Client: What is the target?

Consultant: It is a YfiR family protein from Cytophagales, possibly a single domain of it.

Target sequence: MKKLVYSLFFLFSVIHFSNAQTTNYQVYSVFVVSIAKYSSWPQSDAKEFKITVLGKSKVYDELLKTTANKDIQGRKFQVTQSEEIPKDEPQIIYVSDGRSSQLNEIVKAYAGRPVMIIAEREGLFKKGANFSFVVLDNNALRFDINRKELDNRQIRISQNLVSLANETI

Client: And where does my 78-residue minibinder sit?

Starting sequence: DEFSIPDRLFLLLMQLMASDDDEERRILKRILRALYRRERSSEGSGGSSRRRRIERRLYALVDVYLDLSDDEAEEEQQ

Here is the predicted structure of the unmutated complex.
């Protein structure tokens, strides 16, 4: 019952969506969860599906809401926010806009490891992130994909995600 | 308020892809279907050439989700 009410409220917002800034982080959280559900990691003993938000972003609070009471491949989501590059191996590292300068360090630290890197700042997919978000003209929100780096990390993605991408390399 | 129908379709599809809940998915598919019919019957020819390829892929994927789903036959809430 509560899940349906929250879903209808968000859906109503999507139907009447305009250029509200808070709506962007809600949409980014949906992108992260949809990307996660349409991707496949190598088999592991992880008990939860871990998403680490590096640095400060409003997406953190939105991810907590979007992942609430959801499962992915039999696991619960674990969403954390960190001020430092994590030492463990989450399924996803979300690089907030303010931490974009650390991307190269993250890419090197996790080279070849099955950790998906999603960057909030536009264009970072060309710098080694697996996904980066982009705002097109008229404020359309989309994402770009680095397929080569996904292959390097042994993370497979559905053709559905590729079809929805603005740009894929 | 310039509401782009392709942008709304994209967001609805992403929300559908993120959903765990059968009732939510049924509702999303009905709204997606209604909006998609409107887009197909009244699509303007103007629009940036940079977005046309993405929109065609989007429409192809929306067709797949709407054609492969049996959820509209199972809507039990009236």
């Amino acid at each position: 019952m509560k899940k349906l009410v929250y879903s209808l409220f968000f859906l109503f917002s999507v139907i009447h969506f305009s250029n509200a800034q808070t709506t962007n982080y809600q949409v980014y959280s949906v992108f992260v969860v949809s990307i996660a559900k349409y991707s496949s990691w190598p088999q592991s003993d992880a008990k939860e599906f871990k998403i680490t938000v590096l640095g400060k972003s409003k997406v953190y609070d939105e991810l907590l809401k979007t992942t609430a009471n959801k499962d992915i491949q039999g696991r619960k989501f674990q969403v954390t926010q960190s001020e430092e590059i994590p030492k463990d191996e989450p399924q996803i590292i979300y690089v907030s806009d303010g931490r974009s300068s650390q991307l190269n360090e993250i890419v090197k630290a996790y080279a070849g490891r099955p950790v998906m890197i999603i960057a909030e700042r536009e264009g970072l997919f060309k710098k080694g992130a697996n996904f980066s978000f982009v705002v097109l003209d008229n404020n359309a929100l989309r994402f770009d994909i680095n397929r080569k780096e996904l292959d390097n990390r042994q993370i497979r993605i559905s053709q559905n995600l590729v079809s929805l991408a603005n740009e894929t390399i | 308020d310039e509401f782009s129908i392709p942008d709304r379709l994209f967001l609805l599809l992403m929300q559908l892809m993120a959903s765990d809940d059968d009732e939510e998915r049924r509702i999303l598919k009905r709204i997606l279907r209604a909006l998609y019919r409107r887009e197909r019957s009244s699509e303007g020819s103007g629009g940036s050439s940079r977005r046309r390829r993405i929109e065609r892929r989007l429409y192809a994927l929306v067709d797949v989700y709407l054609d492969l789903s049996d959820d509209e036959a199972e809507e039990e809430q009236q």

Consultant: Its first helix lies against a largely nonpolar site that includes the target's F17, V27, F31, F143 and L164, with S34, K37 and R142 adding polar groups. Its second and third helices touch the flanks. Every structure and outcome here is a computed prediction, with no experiment behind it.

Client: Take D7E, L11I and S19K. Binder D7 forms a salt bridge with target R142, binder L11 packs against target V14, F17, V27 and F31, and binder S19 grazes target K70.

Consultant: This mutant scores far below the start. E7 keeps the salt bridge, but I11 loses target V14 and F31, and K19 puts a positive charge beside target K70. Poorer packing and repulsion could both contribute.

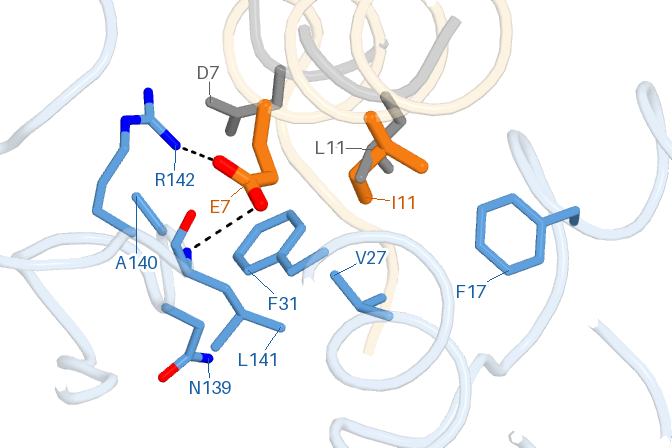
D7E and L11I near target F17, V27, F31 and R142, with old side chains gray, new ones orange and target residues blue. Dashes in these pictures mark polar contacts in a single prediction; the text goes by what most predictions agree on, which may be fewer bonds.

Client: What about Q15E with A18L? Binder Q15 rests on target F10, and binder A18 on target V33 and S34, with a backbone hydrogen bond to S34.

Consultant: The predicted effect is strongly negative. No reliable binding arrangement emerges, so contacts cannot explain it. A charge against an aromatic ring, or leucine's shape at 18, might be responsible.

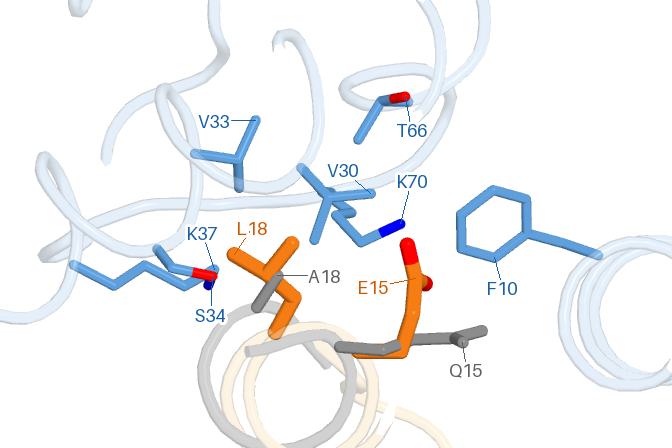
A18L and Q15E laid onto the earlier design's pose, near target F10, V33 and S34.

Client: And F10Y? The binder's ring sits against target F31, R142 and L164.

Consultant: It scores level with the start. Tyrosine keeps those partners and hydrogen bonds to the backbone of target L164, while some contacts elsewhere disappear. The shared aromatic ring probably does the work.

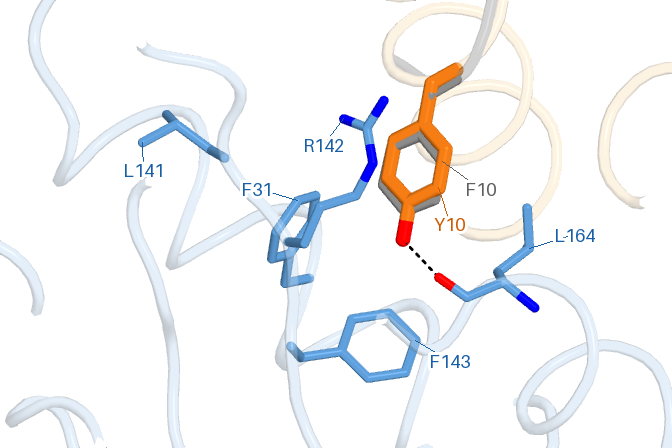
F10Y among target F31, R142 and L164.

Client: Suppose I make L13V and L28V, where the binder's leucines touch target L164 and L11, respectively.

Consultant: Expected affinity hardly changes. Each valine keeps its partner, so a smaller nonpolar side chain seems sufficient at both places.

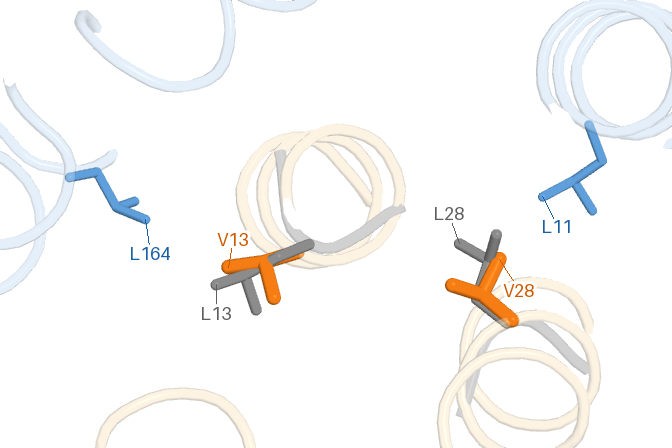
L13V and L28V with target L11 and L164.

Client: How about E24L and R51F? Binder E24 hydrogen bonds to target S7, while binder R51 makes a salt bridge with target D137 and a hydrogen bond to N138.

Consultant: That pair is computed to be highly unfavorable. L24 still touches target S7 but cannot hydrogen bond to it, and F51 finds no stable partner. Giving up polar interactions for little new packing is a plausible cause.

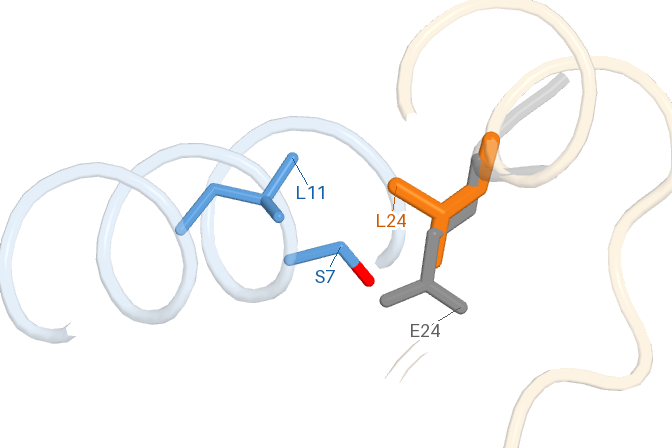
E24L near target S7 and L11.

Client: What of L13K and R53L? Binder L13 contacts target L164, and binder R53 has no lasting target contact.

Consultant: They are expected to reduce affinity sharply. Neither new residue holds on to the target, and binder Y65 loses its hydrogen bond to target Y38. Lysine may suit the nonpolar L164 poorly, unlike valine, though R53L could also matter.

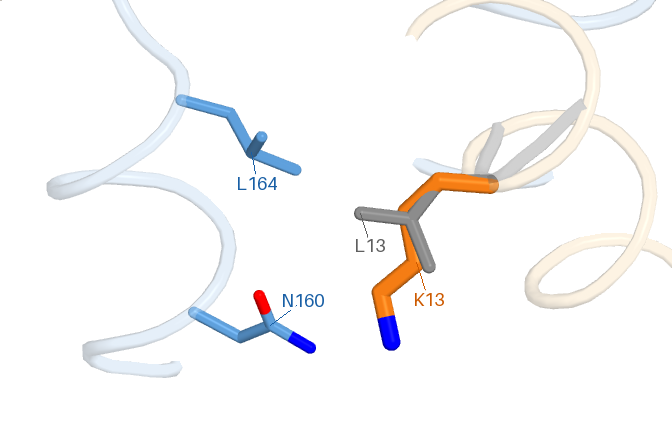
L13K near target N160 and L164.

Client: Consider F3R, in the binder's opening loop, where phenylalanine leans on target F17.

Consultant: It scores above the start and becomes the best design so far, so R3 carries forward. Arginine hydrogen bonds to target T22, while binder Q15 moves onto target F17 and binder L12 onto target S18. A polar residue may suit this edge and let neighboring contacts resettle.

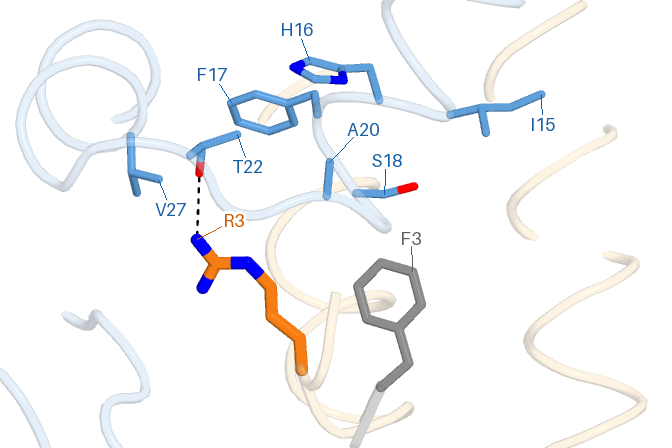
F3R near target F17, S18, A20 and T22.

Client: On that background, what about L13E, A18Y and D21E? Binder L13 touches target L164, binder A18 meets target V33 and S34, and binder D21 has no regular partner.

Consultant: The mutant falls far below the best design so far, with no dependable placement on the target. Charge at 13 or a bulky ring at 18 could be the trouble, but there are no contacts to settle it.

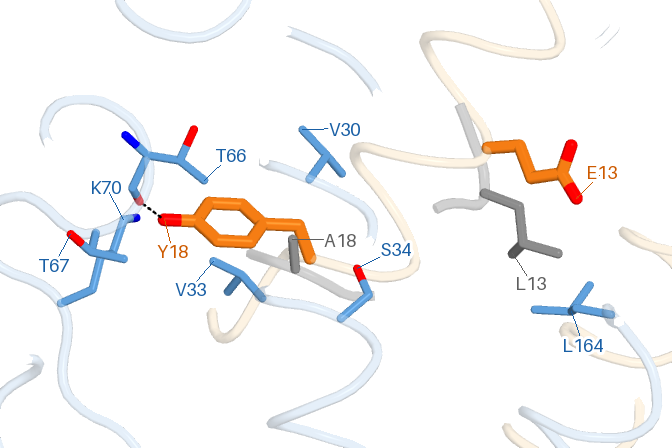
A18Y and L13E near target V33, S34, K70 and L164.

Client: Take E24L, R57K and L61Q. Binder E24 now hydrogen bonds to target Y6, binder R57 to the backbone of target S163 and A165, and binder L61 packs against target N160 and L164.

Consultant: The predicted effect is negative. Q61 gains a hydrogen bond to target N160, but L24 only packs against target F9, and K57 just brushes target S163. Lysine lacks arginine's spread of hydrogen bond donors, which may be part of the cost.

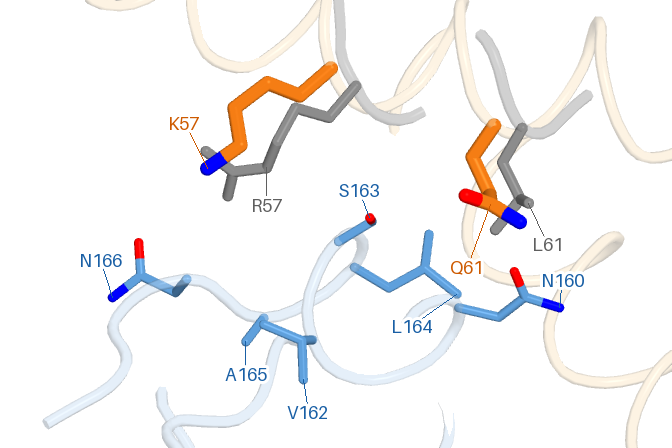
L61Q and R57K beside target N160, S163, L164 and A165.

Client: And M14L, M17F and S19G? Binder M14 lies against target F31 and F143, binder M17 against target Y38 and L164, and binder S19 skims target K70.

Consultant: These are computed to be very unfavorable, and the binder has no convincing pose. Leucine and phenylalanine may fit poorly where methionine can bend, or glycine may loosen the loop; the cause stays unresolved.

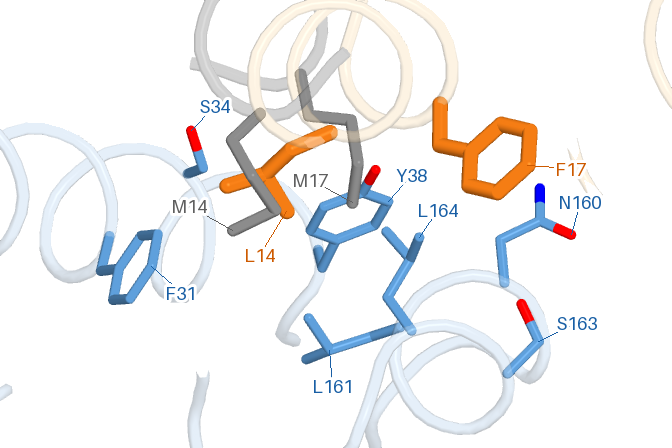
M14L and M17F near target F31, S34, Y38 and L164.

Client: What about D7Q with A18I? Binder D7 pairs with target R142, and binder A18 sits on target V33 and S34.

Consultant: The predicted effect is neutral, so neither is kept. Q7 replaces the salt bridge with hydrogen bonds to target R142 and the L141 backbone. I18 extends to target V30, K37 and K70, but binder L11 and L13 lose target F31 and L164, respectively. Gains and losses may cancel.

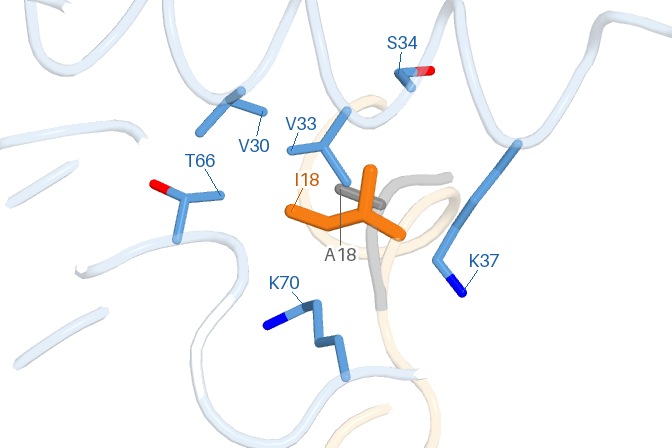
A18I among target V30, V33, S34, K37 and K70.

Client: Suppose A18I comes with M14H instead. Binder M14 packs against target F31 and F143, and its backbone hydrogen bonds to target S34.

Consultant: That scores on a par with the best design so far. H14 keeps both aromatic partners and hydrogen bonds to target S34, and I18 again reaches target V30 and K70. Both appear to fit, without a net gain.

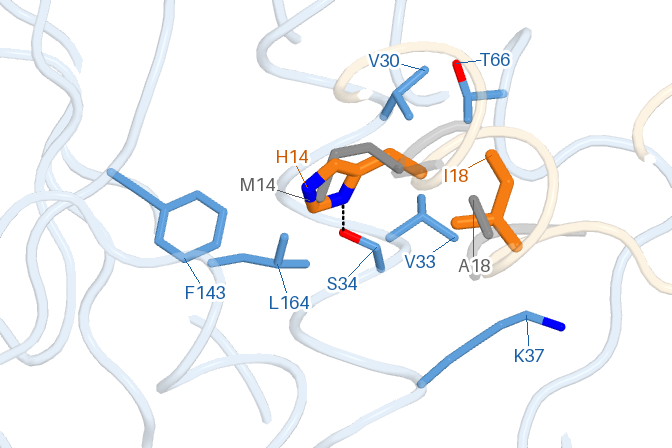
A18I and M14H near target V30, V33, S34 and F143.

Client: How do Q15I and Y65L fare? Binder Q15 rests on target F17, and binder Y65 hydrogen bonds to target Y38 and N160.

Consultant: They are expected to reduce affinity. I15 shifts to target V30, and L65 scarcely reaches target N160. Leucine has no hydroxyl to make tyrosine's bonds, a likely cost, though the change at 15 may share the blame.

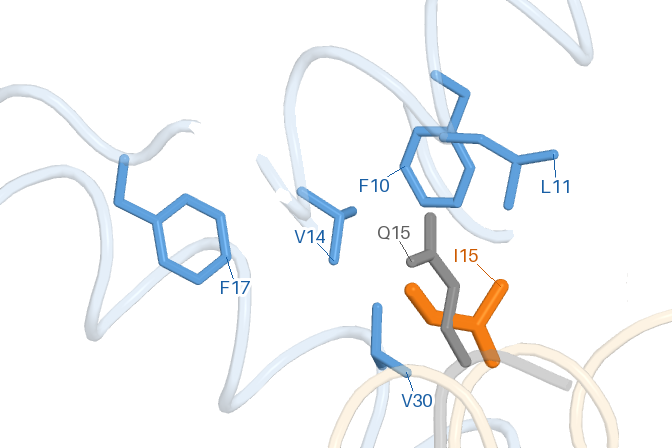
Q15I near target F10, F17 and V30.

Client: What about M14H with L61V? Binder M14 contacts target F31, S34 and F143, and binder L61 contacts target N160 and L164.

Consultant: The predicted effect is positive, and both carry forward in the best design so far. H14 packs against the same aromatics and S34, hydrogen bonding to the serine. V61 keeps leucine's partners, and binder F10 gains target F143. Histidine's polar ring plausibly suits this mixed surface, but M14H with A18I is neutral, so it cannot take the credit alone.

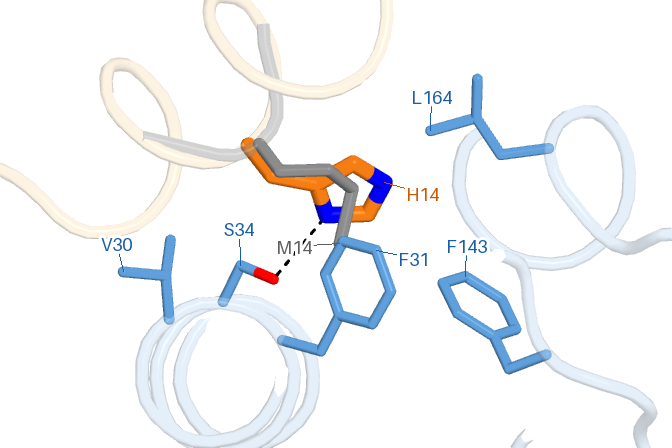
M14H among target F31, S34 and F143.

Client: And Q78N, at the binder's tail, where glutamine makes no persistent contact?

Consultant: It scores about the same. Asparagine also stays free of the target, which probably explains the indifference.

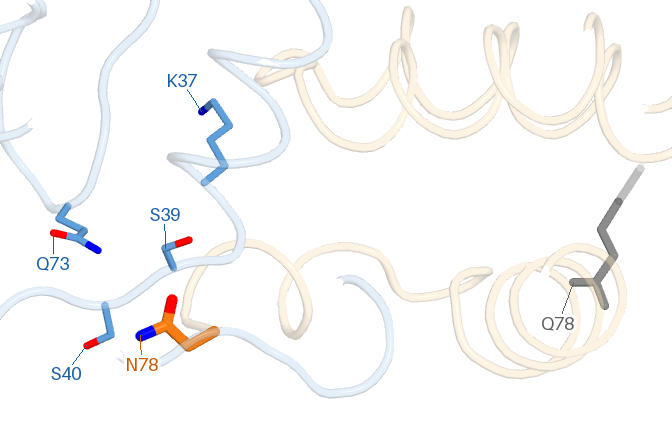
Q78N with the old binder laid onto the new pose, showing target K37, S39, S40 and Q73.

Client: Consider A18I, I54L and E55D. Binder A18 touches target V33 and S34, binder I54 grazes target N166, and binder E55 has no stable partner.

Consultant: Together they are expected to enhance affinity, and all three join the best design so far. I18 adds target V30 and K70, L54 settles against target N166, and D55 lightly touches the oppositely charged target R142. Fuller packing may explain the gain, though no mutant isolates any of these mutations.

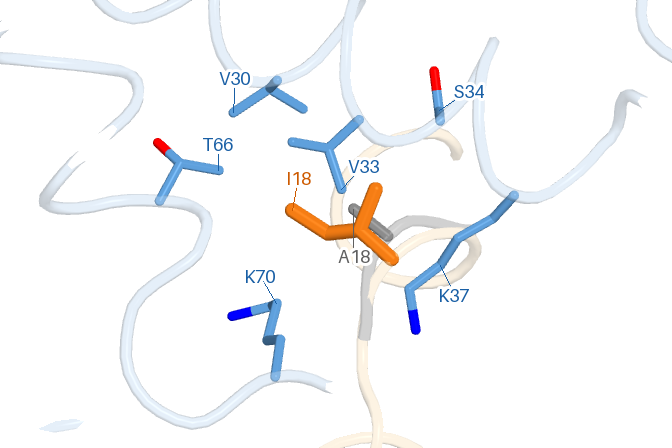
A18I beside target V30, V33, S34 and K70.

Client: What of E23A and Q77I? Binder E23 currently hydrogen bonds to target S7, and binder Q77 has no firm contact.

Consultant: Predicted affinity is essentially unchanged. Neither new residue engages the target, suggesting that the bond to S7 contributes little.

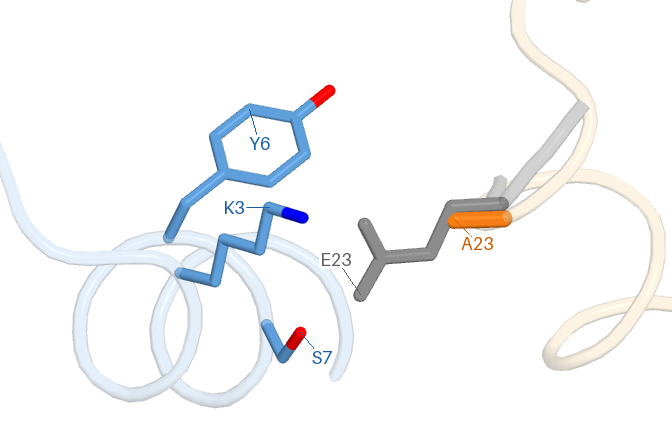
E23A near target K3, Y6 and S7.

Client: And R8Q with E75P? Binder R8 leans on target S18, while binder E75 has no steady partner.

Consultant: The computed effect is negligible, so these are not kept either. Q8 only skims target I15, and P75 stays out of contact. Both positions seem peripheral.

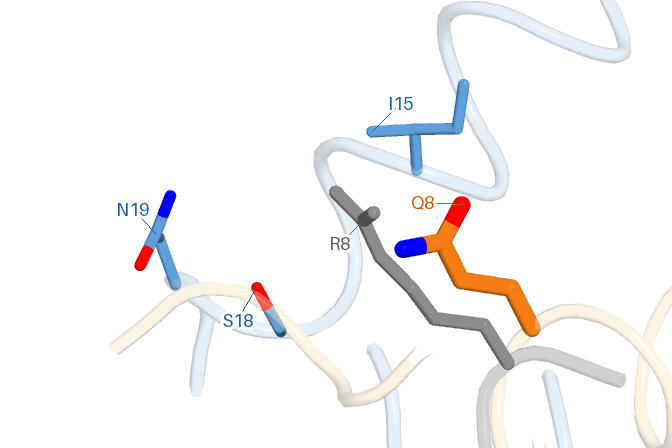
R8Q near target I15, S18 and N19.

Client: Which design is best overall?

Consultant: The one carrying F3R, M14H, A18I, I54L, E55D and L61V. It scores far above the start, with a confidently predicted interface.

Final sequence: DERSIPDRLFLLLHQLMISDDDEERRILKRILRALYRRERSSEGSGGSSRRRRLDRRLYAVVDVYLDLSDDEAEEEQQ

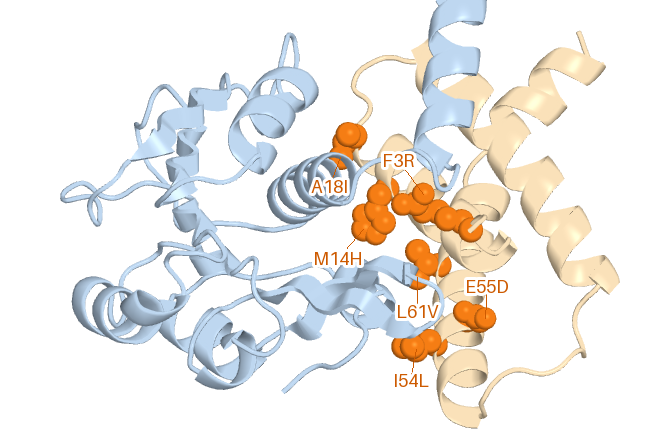
The whole final complex, with the target pale blue, the binder pale orange and side chains that differ from the start as orange spheres.

Client: So what does this target want from a binder?

Consultant: The predictions favor a first helix that covers the nonpolar patch: an aromatic ring at binder 10 against target F31, F143 and L164, leucine at 11 against target F17 and V27, and nonpolar residues at 13 and 17 by target L164. The best combination has histidine at binder 14, bonding to target S34, isoleucine at 18 over target V30 and V33, and leucine at 54 and valine at 61 along the flank.

Around that core they favor polar partners. Arginine at binder 3 is the only gain traced to a single mutation, and it ends up by target N19 and A20. Binder D7 and D20 pair with target R142 and K37, binder R57 bonds to the target backbone at S163 and A165, and binder Y65 to target Y38.

The things to avoid are less certain, since they come from combined mutations: charge at binder 13 or 15, leucine or tyrosine at 18, lysine at 19 beside target K70, replacing both methionines with leucine and phenylalanine, and trading the hydrogen bonding side chains at 24 or 65 for leucine.